The target was 2-amino-4-hydroxy-6-hydroxymethyldihydropteridine pyrophosphokinase from Pseudomonadota: MPQILLSLGSNIEPERNLRLAVRALREQFGQLSLSPVYRTPAVGFDGPSFLNLVAACQSGQSAAAIGKRLKALEDELGRSRGGAKFSSRSIDIDLLTYGDLCAGQGGPNIPRDEILRYAFVLKPLADLVGGQRHPCLKKTYAELWQAFGVTQEPSPVSFDWTGL

The starting design was a 70-residue minibinder: MSEEEKLALKEEEFRKFIRRFPGVYDKYMSMESLERLVRLIFLPDGDEEIARRLIEFVRREREAYLRRRR

This is the structural model for those sequences.
């Protein structure tokens, strides 16, 4: 069964909502491996910090089916809070990779370019599966993180997963 | 293969890469990070003259890309 890598993020009650998301993902996909949780401040307006992590699990479902399921989970867990698209979010759950799939033009957008674009995706990814190679680039996530080179890294935080 | 032909191939490889992963041109990614990524992916052999020229090409292409998307 392919390994899938998921990105999770929240800036609305993130301790509660990330715990709910991880519980729901375990019910849907079974055992998850989790990265450390990282804090990223909101920029450009008054908003709470984001907490982000990456999760790994195995799934025999297609990438399309997983995408639909993650969307449904976001909707179920998110219950409307009336925020603008770039302001506050109760939960984001995104499929980053699907096994070794390197889709070309015209295929699914997998692997996601957010892996190469955002420290709050790449840092937890490198912590969780740093020795694994990006499906398209043949470089490890640890190598990609070292090349990324940010002035300020995302801040790891303690996170309580007990009771899950 | 001449230095000019090597550079042209690297430029074309980079253009194919950016069409697949255009997010790396986003203003949220620093040019310093983009340079390191380009060196990692396209320049493993460490030819510094090719590296300097390819990085300058990438800088110019990114600036043009960002101007078009204002």
């Amino acid at each position: 069964m392919p390994q899938i890598l998921l990105s999770l993020g929240s800036n609305i009650e993130p301790e509660r909502n990330l715990r709910l998301a991880v519980r729901a993902l375990r019910e849907q996909f079974g055992q998850l491996s989790l990265s450390p949780v990282y804090r990223t401040p909101a920029v450009g307006f008054d908003g709470p910090s984001f907490l982000n992590l990456v999760a790994a699990c195995q799934s025999g479902q297609s990438a399309a089916a997983i995408g639909k399921r993650l969307k449904a989970l976001e909707d179920e867990l998110g219950r409307s809070r009336g925020g603008a698209k770039f302001s506050s979010r109760s939960i984001d759950i995104d499929l980053l990779t699907y096994g070794d799939l390197c889709a070309g033009q015209g295929g699914p957008n997998i692997p996601r370019d957010e892996i190469l674009r955002y420290a709050f995706v790449l840092k937890p990814l490198a912590d969780l599966v740093g020795g694994q190679r990006h499906p398209c680039l043949k470089k490890t996530y640890a190598e990609l993180w070292q090349a990324f080179g940010v002035t300020q890294e995302p801040s790891p935080v303690s996170f309580d997963w007990t009771g899950l | 293969m001449s230095e000019e032909e090597k550079l042209a191939l690297k430029e074309e490889e980079f253009r194919k890469f950016i069409r697949r992963f255009p997010g790396v041109y986003d203003k949220y990614m620093s040019m310093e990070s983009l340079e390191r990524l380009v060196r990692l992916i396209f320049l493993p052999d460490g030819d510094e003259e090719i590296a300097r020229r390819l990085i300058e090409f990438v800088r110019r292409e990114r600036e043009a890309y960002l101007r078009r998307r204002r």

The target's site combined hydrophobic side chains (Leu116, Leu137, Leu144, Phe148), charged ones (Asp113, Arg117, Lys139, Glu143), and accessible backbone around Ile110 and Ala147. The binder faced it with its first two helices and the loop between them. All structures and changes in binding were computed, and none was measured at the bench. Each trial made swaps in the parent, the best binder so far.

Trial 1 combined p.Tyr25Gln and p.Met29Phe in the connecting loop. Tyr25 had no steady contact, while Met29 grazed target Leu116 and Phe148. The variant was expected to be a stronger binder and became the parent. Phe29 packed against target Phe148, and Gln25 found no partner, so aromatic packing was the likelier explanation, though neither swap was tested alone.

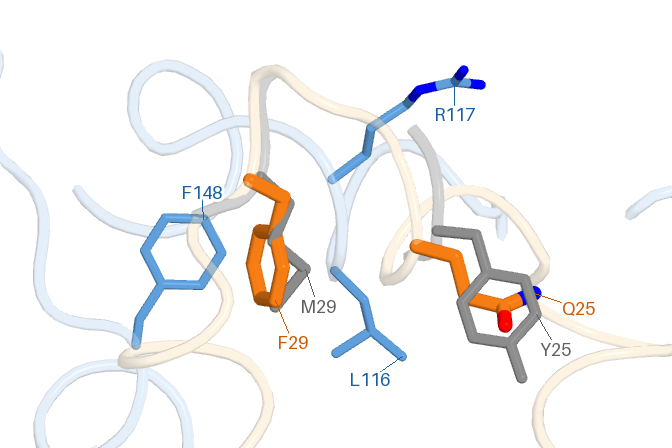
Swaps p.Met29Phe and p.Tyr25Gln, old side chains gray and new orange, with target Leu116, Arg117 and Phe148 in blue. Dashes in these pictures mark polar contacts in a single prediction; the text goes by what most predictions agree on, which may be fewer bonds.

Trial 2 made p.Ser33Ala and p.Ile41Leu in helix 2, with p.Leu43Gly just beyond it. Ser33 had hydrogen-bonded to the backbone of target Phe148 and Gly149, Ile41 had rested on target Leu137, and Leu43 had no lasting contact. The set was predicted to destabilize the complex greatly. No reliable pose emerged to show why.

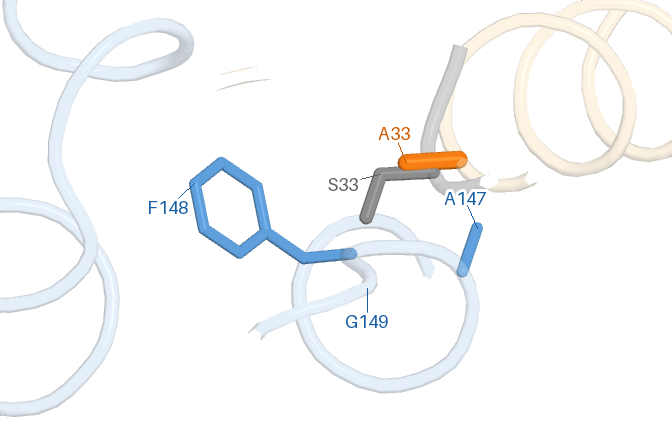
Swap p.Ser33Ala beside target Ala147, Phe148 and Gly149.

Trial 3 introduced p.Arg20Glu, p.Gly23Ile and p.Arg36Lys. From helix 1, Arg20 had hydrogen-bonded to target Asn109 and the backbone of Ala103, Ile110 and Pro111. Loop residue Gly23 had bonded through its backbone to target Asp113, and Arg36, in helix 2, to target backbone at Ala147 and Phe148. A far weaker binder was expected, and its placement was uncertain. Glutamate cannot donate hydrogen bonds to carbonyls as arginine does, one plausible cause among several.

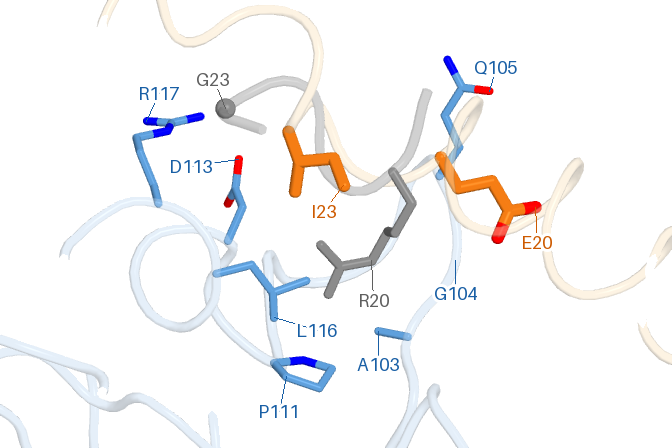
Swaps p.Arg20Glu and p.Gly23Ile near target Ala103, Pro111 and Asp113.

Trial 4 paired p.Phe29Leu with p.Arg36Leu, replacing the ring on target Phe148 and the arginine bonded to the adjacent backbone. Severe destabilization of the complex was predicted. Leu29 still met target Phe148 and Leu36 target Ala147, but the hydrogen bonds from position 36 vanished, suggesting that packing alone was insufficient there.

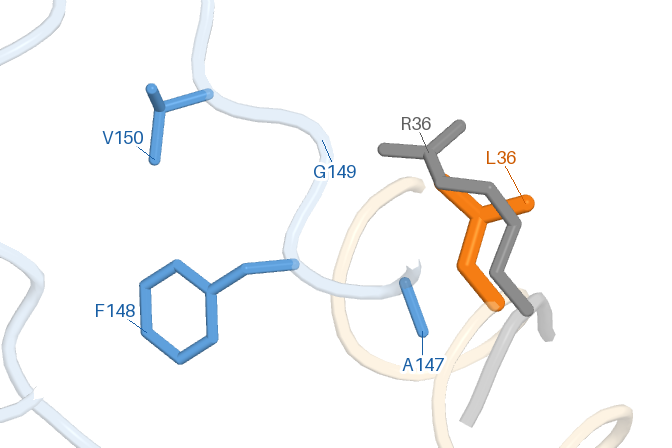
Swap p.Arg36Leu with target Ala147, Phe148 and Gly149.

In trial 5, p.Phe21Leu changed a loop residue lying against target Leu116, His134 and Cys136, and p.Leu40Arg a helix 2 residue against target Lys139, Glu143, Leu144 and Ala147. The variant was expected to be a much weaker binder and could not be placed confidently. Losing a ring and putting a positive charge near target Lys139 may both have hurt.

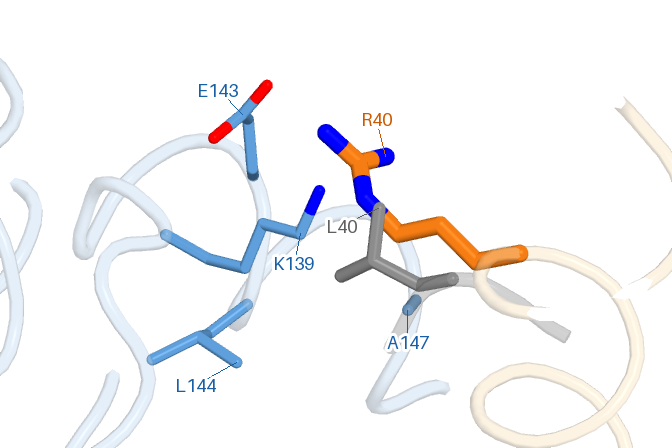
Swap p.Leu40Arg, overlaid on the parent's pose, among target Lys139, Glu143, Leu144 and Ala147.

Trial 6 applied p.Ser33Ala and p.Ile41Leu, again changing the serine bonded to target backbone and the isoleucine on target Leu137. The pair was predicted to stabilize the complex and was carried forward. Ala33 brushed target Ala147 and Phe148, and Leu41 kept the Leu137 contact, so the serine's hydrogen bonds appeared dispensable. Trial 2 differed only by p.Leu43Gly, whose effect there the contacts did not explain.

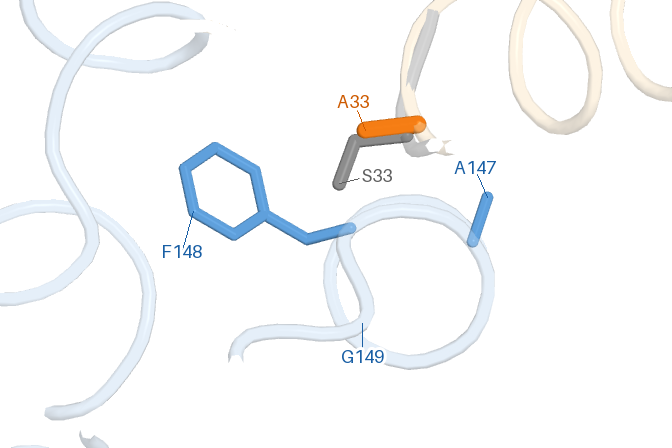
Swap p.Ser33Ala facing target Ala147, Phe148 and Gly149.

Trial 7 joined p.Pro22Leu, at a loop residue skimming target Asp113, to p.Arg36Thr, at the arginine bonded to target backbone from Ala147 to Gly149. The expectation was a far weaker binder, with no dependable pose. Threonine was probably too short to replace arginine, and losing proline may have loosened the loop.

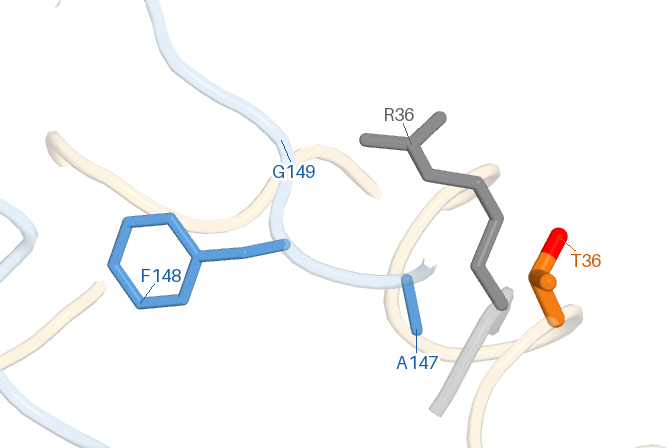
Swap p.Arg36Thr near target Ala147, Phe148 and Gly149.

Trial 8 made p.Leu37Phe and p.Leu40Glu in helix 2. Leu37 had lightly touched target Leu144 and Ala147, while Leu40 had packed against target Lys139, Glu143 and Leu144. These swaps were predicted to destabilize the complex. Phe37 met target Lys139 and Leu144, and Glu40 formed a salt bridge with that lysine. However, the binder shifted and its Arg36 lost hold of target Ala147, perhaps outweighing the gains.

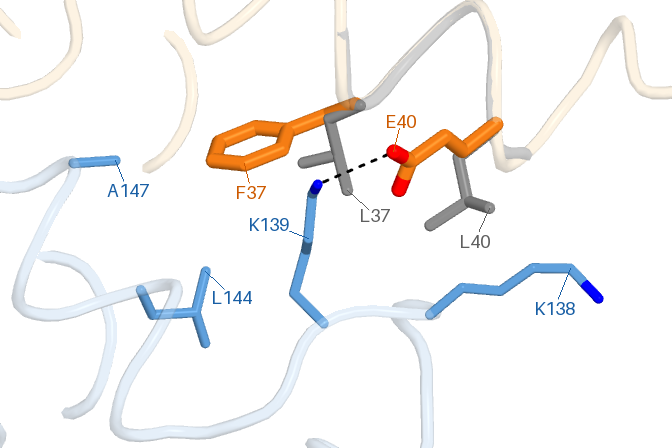
Swaps p.Leu40Glu and p.Leu37Phe near target Lys139 and Leu144, with the parent overlaid on the new pose.

Trial 9 altered the loop with p.Phe21Tyr and p.Gly23Gln. Phe21 had lain against target Leu116, His134 and Cys136, and Gly23 had bonded to target Asp113. A much weaker binder was expected. Tyr21 touched target Asp113 and Leu116 but left His134 and Cys136, while Gln23 reached the target's Asp113 backbone and Arg117. Binder Asp26 lost its salt bridge to target Arg117, and binder Arg20 and Arg36 lost some backbone bonding, suggesting that the added bulk disturbed the wider fit.

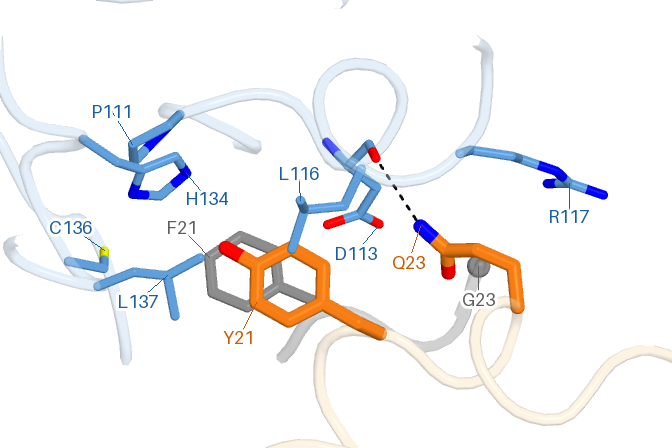
Swaps p.Phe21Tyr and p.Gly23Gln among target Asp113, Leu116, Arg117, His134 and Cys136.

Trial 10 combined p.Lys16Leu, at a helix 1 position without steady contact, and p.Leu40Glu, at the leucine on target Lys139, Glu143 and Leu144. The pair was predicted to destabilize the complex severely. Glu40 again bridged to target Lys139, but the leucine's packing disappeared and binder Arg36 lost backbone bonds. As in trial 8, a charge pair seemed a poor substitute for hydrophobic contact.

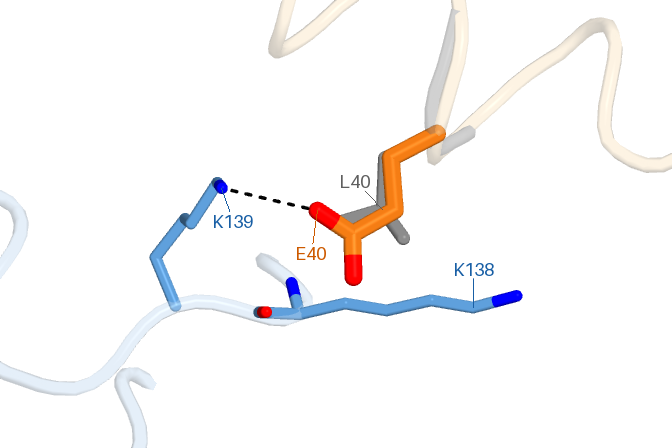
Swap p.Leu40Glu beside target Lys138 and Lys139, with the parent overlaid on the new pose.

Trial 11 introduced p.Tyr28Ser and p.Leu43Gly in loops and p.Arg69Lys in helix 3. None of the old residues had consistently touched the target. The variant was expected to be a stronger binder and became the parent. Ser28 grazed target Arg117, binder Asp26 packed against that arginine, and binder Ala33 settled onto target Phe148. The swaps may together have allowed closer seating, but why Gly43 was tolerated here and not in trial 2 remained unclear.

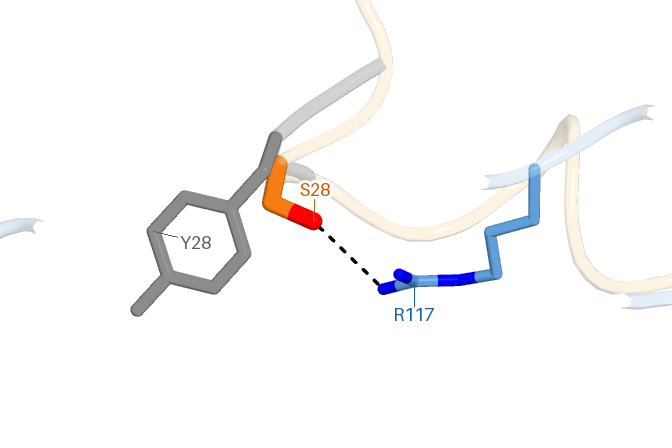
Swap p.Tyr28Ser beside target Arg117.

Trial 12 made p.Arg20Glu, p.Pro22Phe and p.Ser28Pro. Arg20 had bonded to target backbone at Ala103, Ile110 and Pro111, while Pro22 and Ser28 had brushed target Asp113 and Arg117, respectively. Strong destabilization of the complex was predicted, and no trustworthy pose was found. Glutamate's mismatch with carbonyl oxygens was again a suspect, as was reshaping the loop by relocating a proline.

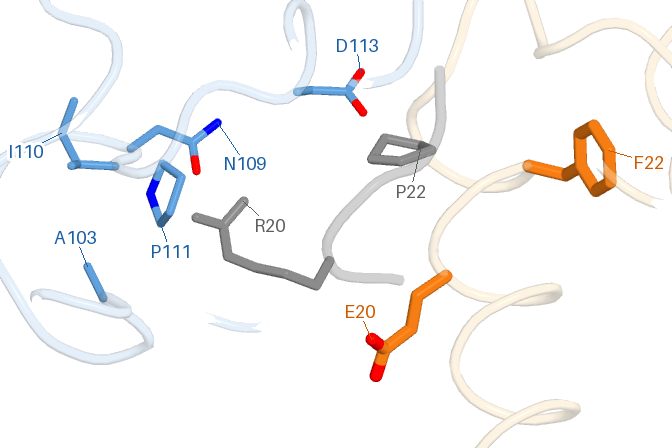
Swaps p.Arg20Glu and p.Pro22Phe, overlaid on the parent's pose, near target Ala103, Ile110, Pro111 and Asp113.

In trial 13, p.Leu40Ala and p.Leu41Met replaced neighboring leucines that covered target Leu137, Lys139, Glu143 and Leu144. The result was expected to be a far weaker binder, and its position was unresolved. Alanine probably left this patch underfilled, though flexible methionine may have contributed.

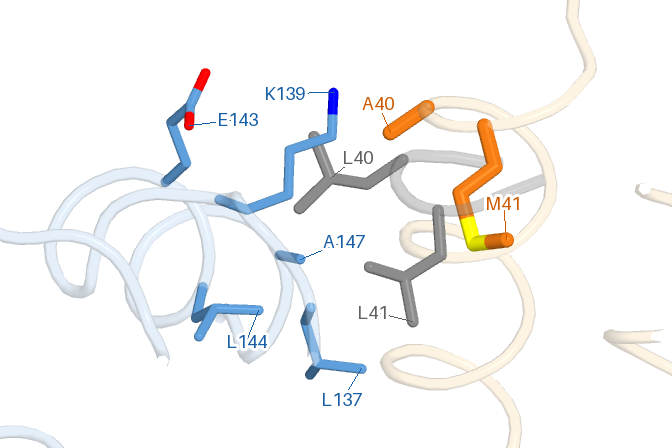
Swaps p.Leu40Ala and p.Leu41Met, overlaid on the parent's pose, with target Leu137, Lys139, Glu143 and Leu144.

Trial 14 put p.Asp26Trp and p.Phe29Trp into the loop. Asp26 had formed the salt bridge with target Arg117, and Phe29 had lain against target Arg117 and Phe148. The swaps were predicted to destabilize the complex greatly, leaving no credible pose. Removing the charge and crowding the loop with large rings were both possible causes.

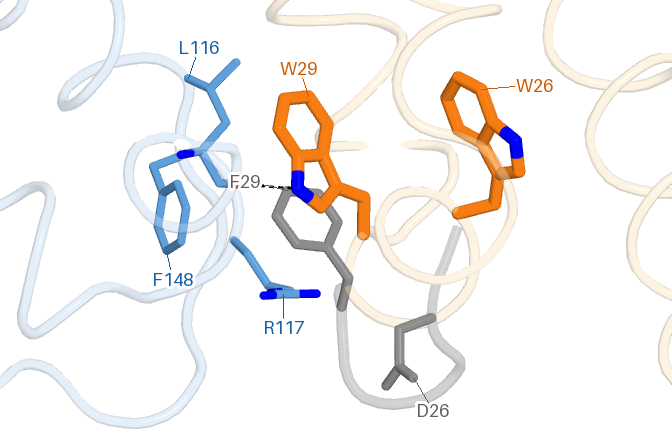
Swaps p.Phe29Trp and p.Asp26Trp near target Leu116, Arg117 and Phe148.

Trial 15 paired p.Val24Arg, at a loop residue grazing target Leu116, with p.Phe29Gln, at the ring on target Arg117 and Phe148. A much weaker binder was expected. Its placement was unreliable, but polar side chains plausibly suited the target's leucine and phenylalanine poorly.

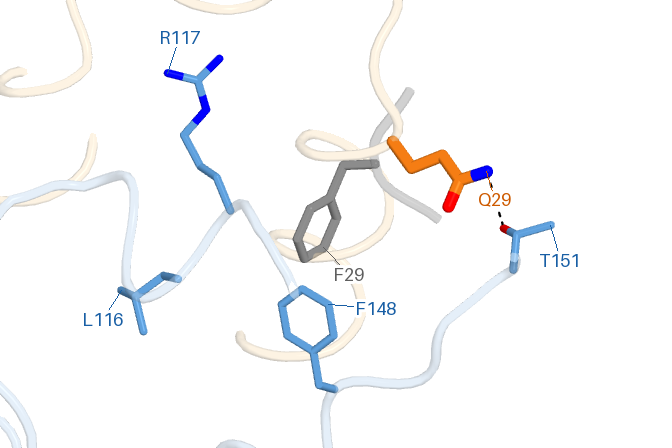
Swap p.Phe29Gln with target Leu116, Arg117 and Phe148.

Trial 16 made p.Gly23Asp and p.Arg36Tyr, changing the hydrogen-bond partners of target Asp113 and of target backbone from Ala147 to Gly149. They were predicted to destabilize the complex severely, and no convincing arrangement emerged. Asp23 may have repelled target Asp113, and tyrosine probably could not reproduce arginine's spread of donors.

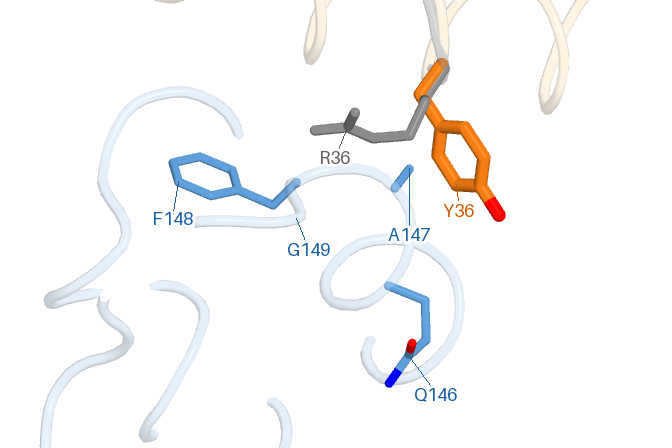
Swap p.Arg36Tyr, overlaid on the parent's pose, beside target Gln146 through Gly149.

Trial 17 combined p.Phe29His and p.Arg36Lys, at the ring on target Arg117 and Phe148 and the arginine bonded to target Ala147 through Gly149. This variant was expected to be a weaker binder. His29 stayed on target Phe148 and bonded to target backbone at Leu116 and Arg117, while Lys36 touched target Ala147 but bonded to the Gln146 backbone instead. Keeping a ring and a positive charge apparently did not preserve the parent's fit.

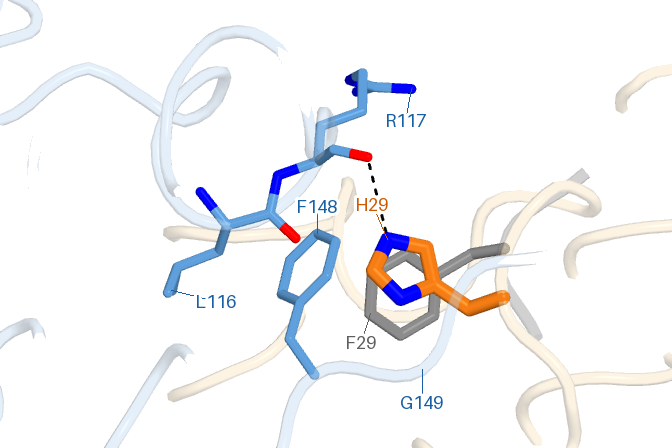
Swap p.Phe29His among target Leu116, Arg117 and Phe148.

The best design came from trial 11 and was expected to be a far stronger binder than the start, with a confidently modelled interface. It carried p.Tyr25Gln, p.Tyr28Ser, p.Met29Phe, p.Ser33Ala, p.Ile41Leu, p.Leu43Gly and p.Arg69Lys: MSEEEKLALKEEEFRKFIRRFPGVQDKSFSMEALERLVRLLFGPDGDEEIARRLIEFVRREREAYLRRKR

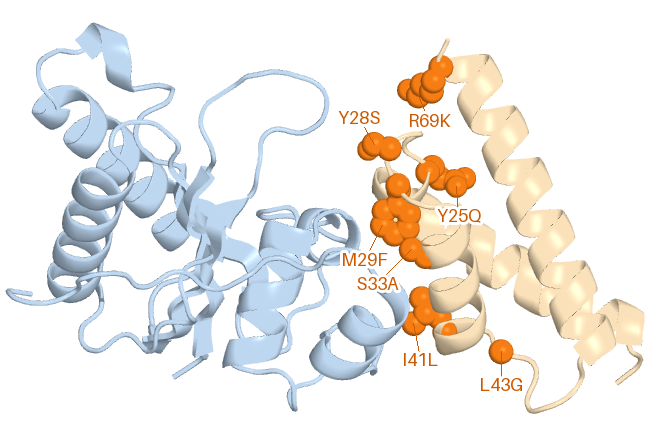
The final complex, target pale blue and binder pale orange, with side chains that differ from the start as orange spheres.

Because swaps always came in groups, preferences at single positions remained inferences. The predictions favored arginines at binder positions 20 and 36, donating hydrogen bonds to separate stretches of target backbone. They also favored hydrophobic cover: Phe17 on target Leu116 and Leu137, Phe21 on target Leu116, His134 and Cys136, Phe29 and a small Ala33 on target Phe148, and Leu40 and Leu41 on target Leu144 and Leu137. In the loop, the preferred designs kept a compact Gly23 beside target Asp113 and an acidic Asp26 against target Arg117. The changes to avoid, by these predictions, were replacing either arginine, enlarging Gly23, exchanging Phe21 or Phe29, and making position 40 small or charged, even when that offered a new salt bridge.